Mutating a nanobody against FdhD

The target is the formate dehydrogenase accessory sulfurtransferase FdhD from Thermus scotoductus, possibly a single domain of it.

Target sequence: MAGGRRGGGRGPTRGIHGAALFDLSGQLLYLNEDIGRHNAVDRLAGYMLLEGVRPPVLLAVTGRVSQEMAAKAIGTGAVLLASRTGATAPAVSLAQRYGLALAAYVRPTGYRLYAPGGMPVPEGVLRP

Starting nanobody, numbered sequentially along the chain: QVQLVESGGGSVQAGGSLRLSCAASGYTVSDRIMGWFRQAPGKEREGVAALYGLIGFAYYADSVKGRFTVSLDNAKNTVYLQMNSLKPEDTALYYCAAPRSREVIGPSESAMDYWGQGTQVTVSA

Here is the predicted structure of the unmutated complex.
């Protein structure tokens, strides 16, 4: 595997990351795919700046939440960061410290809440 | 050629249940956005539920939270809307819809490129 990363294939989600921006009602504002999980999130922040979207917002990602990813979410003013996969211990600690709700292993049927956040997650946004 | 075909509509009394199906062809539903919309006579079409398959997220309008559940069967390439505790206000033509692009901007309805013909749900008091 060149560089230890699979190339930009269009097979089932392997090697492709998604990131999505929602308003508090859970309505999708912007969703994109990128081979770089940080780029996918950076595009959400860019969309907010270009379109004048103000926090609070909800973010969702496919990739594992590192400390850096949690910091990006905090920087956007997100009240929730939800991931299809897991989160690292440093990411959870950062989310707890800064009041970011952090949910992992998110699916339509449930999720694991690692940090409750400083604000209530809007009713119906995540369904256990 | 993409086709979305809704089925499972019908007439029920208030408090009853129905399950709608959206069978897709020419479009793989896994890891995609799939939306459910409805339009009552004389009203604008409104979003009811959505499945954001890539990120594992589901959305429900306030009017249906706790009563409706969206789900997916990858083997059948089909999305479902389970509707419980139906009310007369749920009477509408129900559509499933999906975007062509994997980069989606704006409100969910405006992002939808493929639409089914709809299935009628009628809930009597």

Every structure and binding outcome here is a computational prediction, and none comes from an assay.

1. True or false: a mutant with G to T at position 53 in CDR2 and G to E at position 106 in CDR3 is predicted to outperform the starting design. Result: False, it is predicted to underperform by a wide margin. Both glycines of the binder hold the target through their backbones, G53 hydrogen bonding to R84 and G106 to the backbone of L29. The mutant has no reliable pose to inspect. Glycine fits tight spaces and adopts backbone angles that other residues resist, so an added side chain may disturb either bond, though the two mutations cannot be judged separately. The starting design remains the working design.

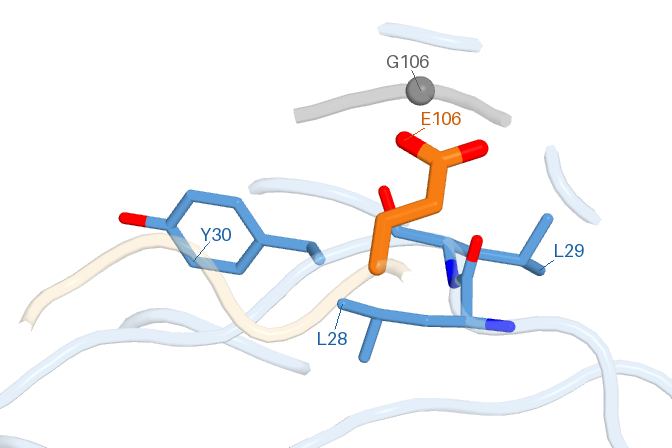
G to E at position 106, overlaid on the earlier pose near target L28, L29 and Y30, with the old residue gray, the new one orange and the target blue. The close-ups each come from a single predicted structure, whose polar contacts are dashed; some don't hold up in repeat predictions, and the text doesn't count them.

2. How does L to E at position 54 alter the way the binder is predicted to recognise the target? Result: Recognition worsens sharply. L54 in CDR2 rests against the target's E33 and T62, while its backbone hydrogen bonds to R84. The mutant cannot be placed with confidence, but a glutamate here would bring negative charge up to the acidic E33, which suggests repulsion. The working design keeps L54.

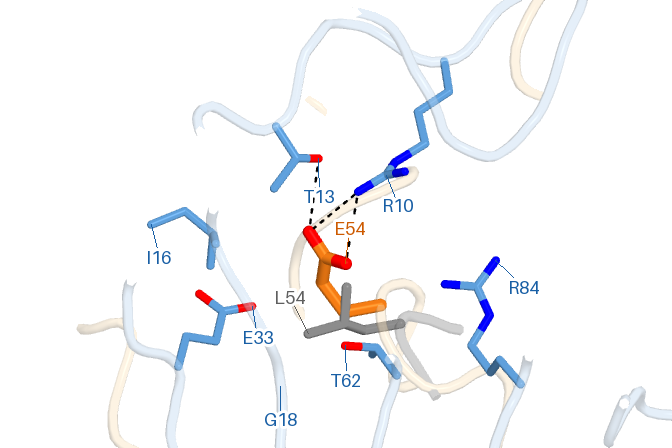
L to E at position 54, with target residues including E33, T62 and R84.

3. Does a mutant with Y to N at position 52 and I to Q at position 55 enhance predicted binding? Result: No, it greatly reduces it. These CDR2 residues cover a nonpolar patch of the target, Y52 lying on F22 and L28, and I55 on A20, F22 and A60. No dependable pose emerges for the mutant. Polar amides are probably poor partners for this surface, since they give up bonds to water and gain little in return. The loss cannot be assigned to either mutation alone, and both are dropped.

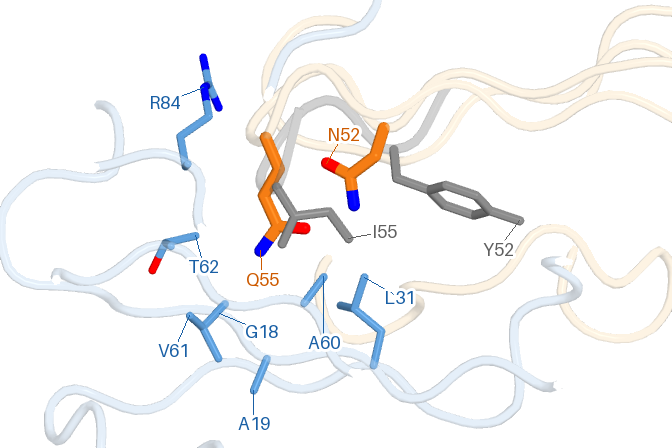
I to Q at position 55 and Y to N at position 52, overlaid on the earlier pose near target L31, A60, V61 and T62.

4. Does the mutant with E to L at position 103 show enhanced predicted affinity over the working design? Result: No, it is diminished. E103 in CDR3 hydrogen bonds to the target's Y30 and lies against both Y30 and N32. The mutant's pose is uncertain, so its contacts are unknown. A leucine side chain cannot form that hydrogen bond, which is a plausible reason for the decline. E103 stays.

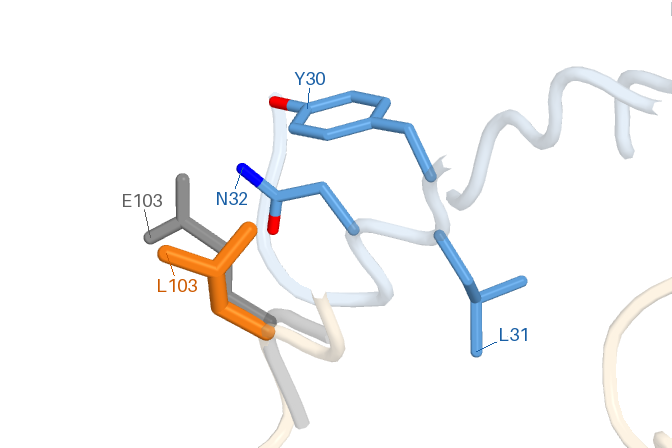
E to L at position 103, beside target Y30, L31 and N32.

5. How would predicted binding shift if the binder took on I to F at position 105 and P to N at position 107? Result: It would probably strengthen. In CDR3, F105 meets the same target residues as the isoleucine did, Y30 on a strand and Y47 on a helix, but offers them an aromatic ring. P107 only grazes the target's L28, whereas N107 settles against it and hydrogen bonds to Q27. Elsewhere, binder Y60 gains contact with target P128, while binder E103 and V104 lose touch with N32 and L28, respectively. The ring, the new hydrogen bond or both could account for the gain. The two mutations enter the working design together.

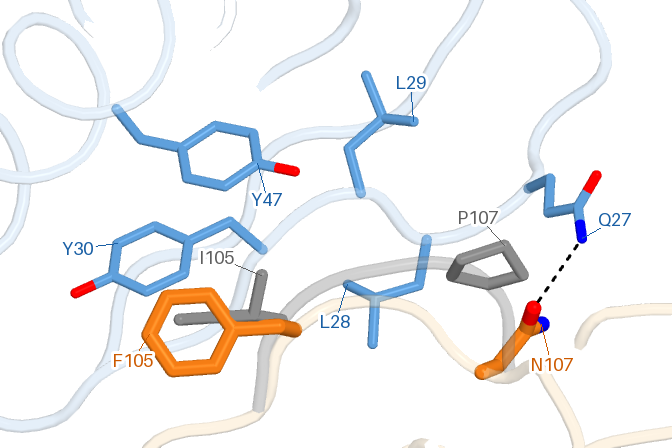
I to F at position 105 and P to N at position 107, with target Q27, L28, Y30 and Y47.

6. What does F to Y at position 57 do to predicted binding? Result: It weakens binding. F57 in CDR2 sits in a hydrophobic pocket formed by the target's F22, A60, A82, V106, V125 and L126. Of these, Y57 retains only F22, and it forms a hydrogen bond to the backbone of G26. Binder Y60 also loses target P128. The added hydroxyl appears to draw the ring out of the pocket toward a polar partner, exchanging broad nonpolar contact for a single bond. F57 is retained.

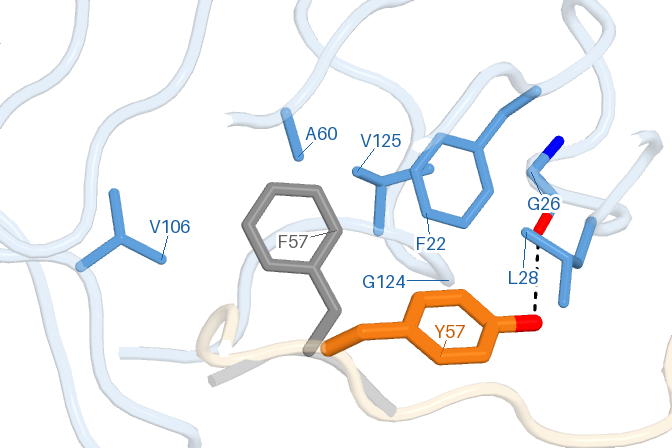
F to Y at position 57, among target F22, G26, A60, V106 and V125.

7. True or false: the mutant with V to I at position 104 is predicted to outperform the working design. Result: False, it is predicted to underperform. V104 in CDR3 forms a backbone hydrogen bond with the backbone of the target's L31. I104 preserves this bond and adds contact with L28 and L31. The contacts do not explain the decline, and they show that touching more of the target need not improve a design. The valine stays.

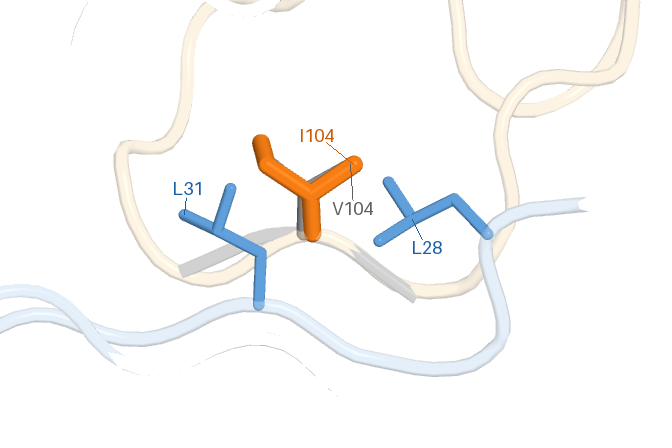
V to I at position 104, next to target L28 and L31.

8. How does L to S at position 54 alter predicted recognition of the target? Result: Recognition is essentially unchanged. In the working design, L54 touches the target's G18, E33 and T62. The smaller S54 gives up G18 and T62, but hydrogen bonds to E33 and makes a backbone bond to R84. Binder R32 gains a salt bridge to E33, binder R102 gains a backbone bond with it, and binder D31 reaches target I16, while binder Y60 loses P128. The polar gains may offset the lost packing, so a large hydrophobic side chain does not seem essential here. With no clear advantage for serine, the working design keeps leucine.

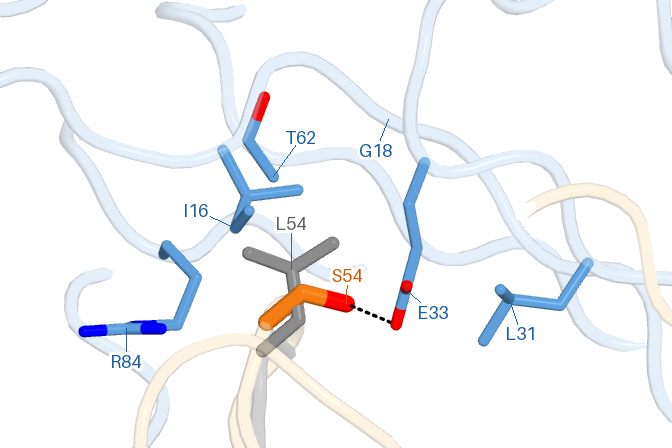
L to S at position 54, with target I16, G18, E33, T62 and R84.

9. Does the mutant with I to V at position 55 enhance predicted binding? Result: Yes, it enhances binding. I55 contacts the target's F22 and A60, whereas V55 contacts A20, A60 and V61, all on strands. Valine is still hydrophobic and branched but is one carbon smaller, and it may sit more comfortably against this part of the sheet. V55 is carried forward.

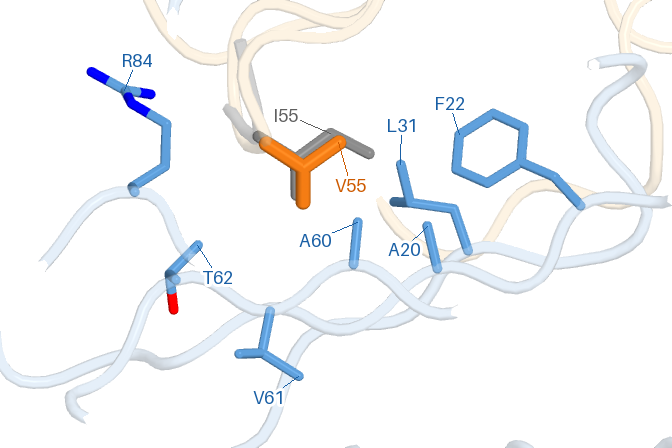
I to V at position 55, with target A20, F22, A60 and V61.

10. Does the mutant with A to T at position 58 show enhanced predicted affinity over the working design? Result: Yes, it is enhanced. A58 in CDR2 hardly reaches G124 and V125, in the loop near the target's C terminus. T58 hydrogen bonds to the backbone of both through its side chain, and its own backbone also pairs with that of V125. Binder F57 gains contact with target L58, while binder V55 loses V61. A short side chain with a hydroxyl suits exposed backbone, and the gain probably comes from securing this loop. T58 joins the working design.

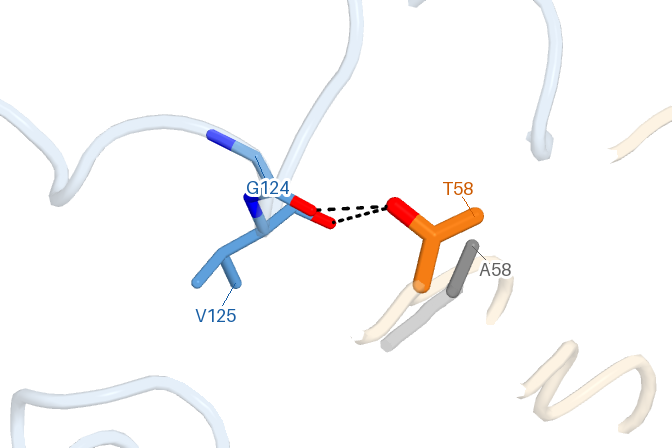
A to T at position 58, beside target G124 and V125.

11. How would predicted binding shift if the binder took on D to E at position 31 and T to P at position 58? Result: It would likely weaken. D31 in CDR1 forms a salt bridge with the target's R84, but the longer E31 loses it and merely brushes E33. P58, which has neither a hydroxyl nor a backbone NH, loses the hydrogen bonds to target G124 and V125 and makes only faint contact with V125. Binder Y52 gains a bond to the backbone of L28, but binder V55, F57 and Y60 lose contact with F22, L58 and G124, respectively. Each mutation removes a polar interaction, so either could contribute to the decline. Neither is kept.

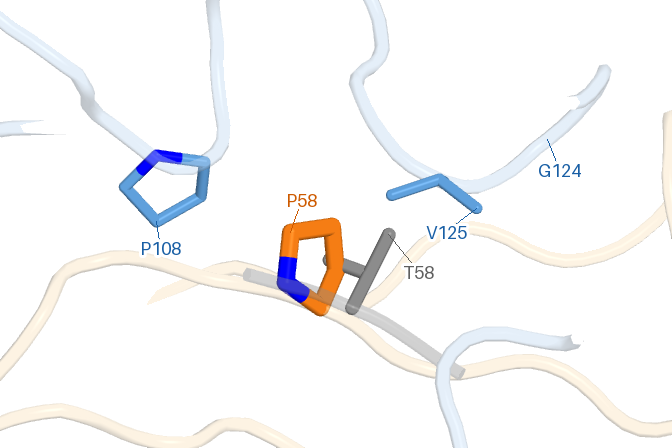
T to P at position 58, near target P108, G124 and V125.

12. What does Y to D at position 52 do to predicted binding? Result: It weakens binding severely. The ring of Y52 lies on the target's F22 and L28, and the mutant yields no trustworthy pose. Aspartate removes the ring and brings a charge to a nonpolar surface, both of which are likely to be costly. This single mutation suggests that the asparagine at position 52 could have contributed to the loss in mutant 3. The working design is unchanged.

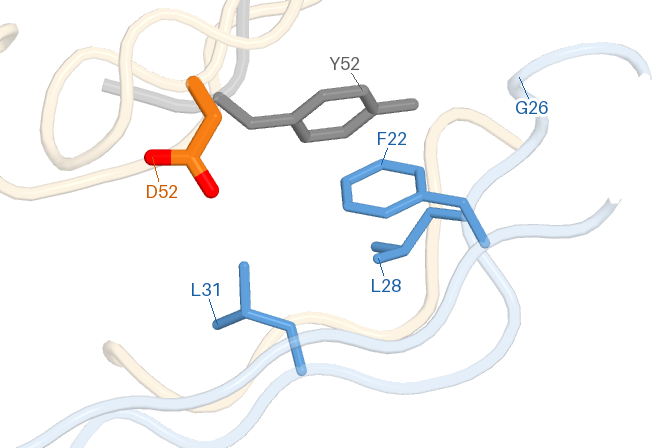
Y to D at position 52, overlaid on the earlier pose near target F22, G26, L28 and L31.

13. True or false: L to E at position 54, made in the present working design, is predicted to outperform that design. Result: False, it is predicted to underperform badly. This time the contacts can be read. E54 keeps the backbone bond to the target's R84, but loses T62 and places its negative charge close to E33. Binder T58 also loses its side-chain bond to V125. Since neutral serine is tolerated here and glutamate does poorly in two backgrounds, charge repulsion is a better explanation than the loss of leucine. L54 stays.

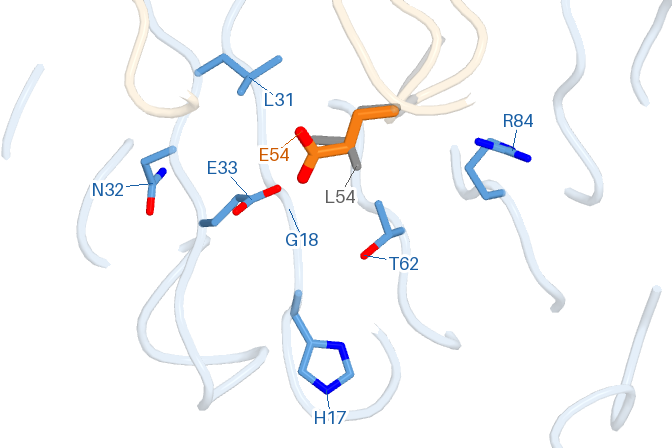
L to E at position 54, with target L31, N32, E33, T62 and R84.

14. How does Y to F at position 52 alter predicted recognition of the target? Result: Recognition improves. F52 lies on the target's F22 and L28 just as the tyrosine does. Binder N107 gains a hydrogen bond to the backbone of L28, while binder I33 loses contact with L31 and binder T58 loses its side-chain bond to V125. The ring's partners are the same, so the contacts give no clear cause. Taken with the aspartate and asparagine mutants, the outcome suggests that this site favors a nonpolar ring and has little use for a hydroxyl. F52 is carried forward.

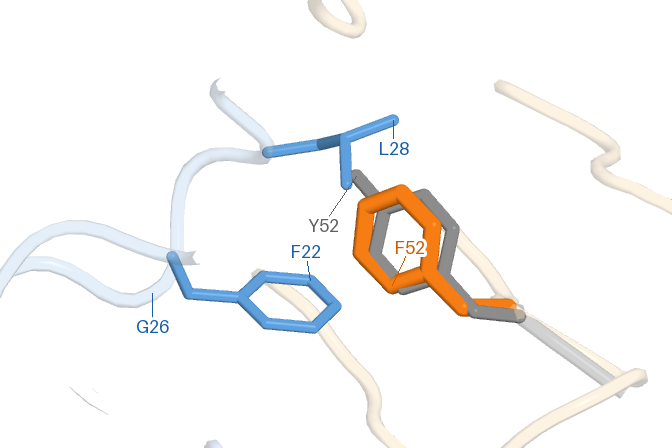
Y to F at position 52, with target F22, G26 and L28.

15. Does F to Y at position 57, made in the present working design, enhance predicted binding? Result: No, it reduces binding substantially. F57 contacts the target's F22, L58, A60, A82, V125 and L126. Y57 keeps only F22 and V125, and again turns to G26, touching it and bonding to its backbone. The neighbors shift too: binder L54 trades L31 for G18, V55 trades F22 for V61, and T58 loses its bond to G124. A new salt bridge from binder E103 to target R43 is not enough to compensate. As in mutant 6, the hydroxyl seems incompatible with the pocket, and F57 stays.

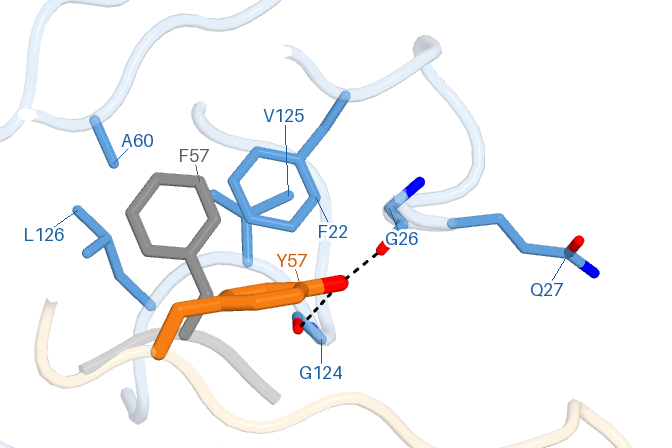
F to Y at position 57, among target F22, G26, A60, V125 and L126.

The best design overall is mutant 14, which carries Y to F at position 52, I to V at position 55, A to T at position 58, I to F at position 105 and P to N at position 107. It is predicted to bind far better than the starting design, and its interface is modelled with confidence.

Final sequence: QVQLVESGGGSVQAGGSLRLSCAASGYTVSDRIMGWFRQAPGKEREGVAALFGLVGFTYYADSVKGRFTVSLDNAKNTVYLQMNSLKPEDTALYYCAAPRSREVFGNSESAMDYWGQGTQVTVSA

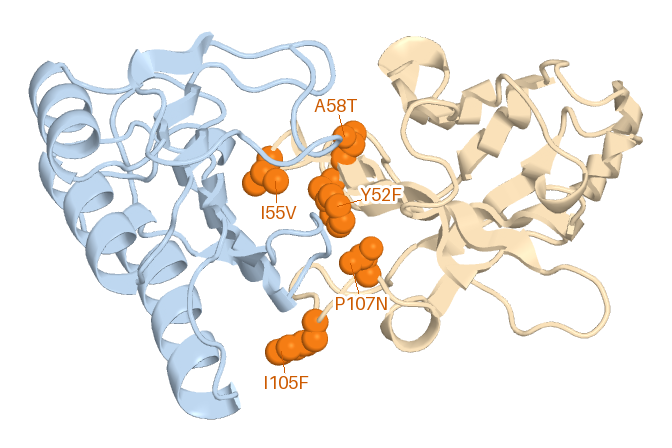
The whole final complex, with the target pale blue, the binder pale orange and the side chains that differ from the start as orange spheres.

Against FdhD, the predictions favor a CDR2 that covers the nonpolar surface around the target's F22. This calls for phenylalanine at binder position 52 on F22 and L28, a compact valine at 55 against A20, F22 and A60, and phenylalanine at 57 in the pocket lined by L58, A60, A82, V125 and L126. Beside these, threonine at binder position 58 bonds to the backbone of target G124 and V125, and position 54 accepts a neutral leucine or serine next to target E33.

In CDR3, the favored design pairs the backbones of V104 and G106 with target L31 and L29. It sets R102 against target E33 in a salt bridge and E103 against Y30 in a hydrogen bond. F105 lies on target Y30 and Y47, and N107 on L28, although their benefit is seen only as a pair.

The predictions disfavor aspartate at binder position 52, glutamate at 54, tyrosine at 57, leucine at 103 and isoleucine at 104. With less certainty about the individual positions, they also disfavor replacing the glycines at 53 and 106, placing amides at 52 and 55, and combining glutamate at 31 with proline at 58.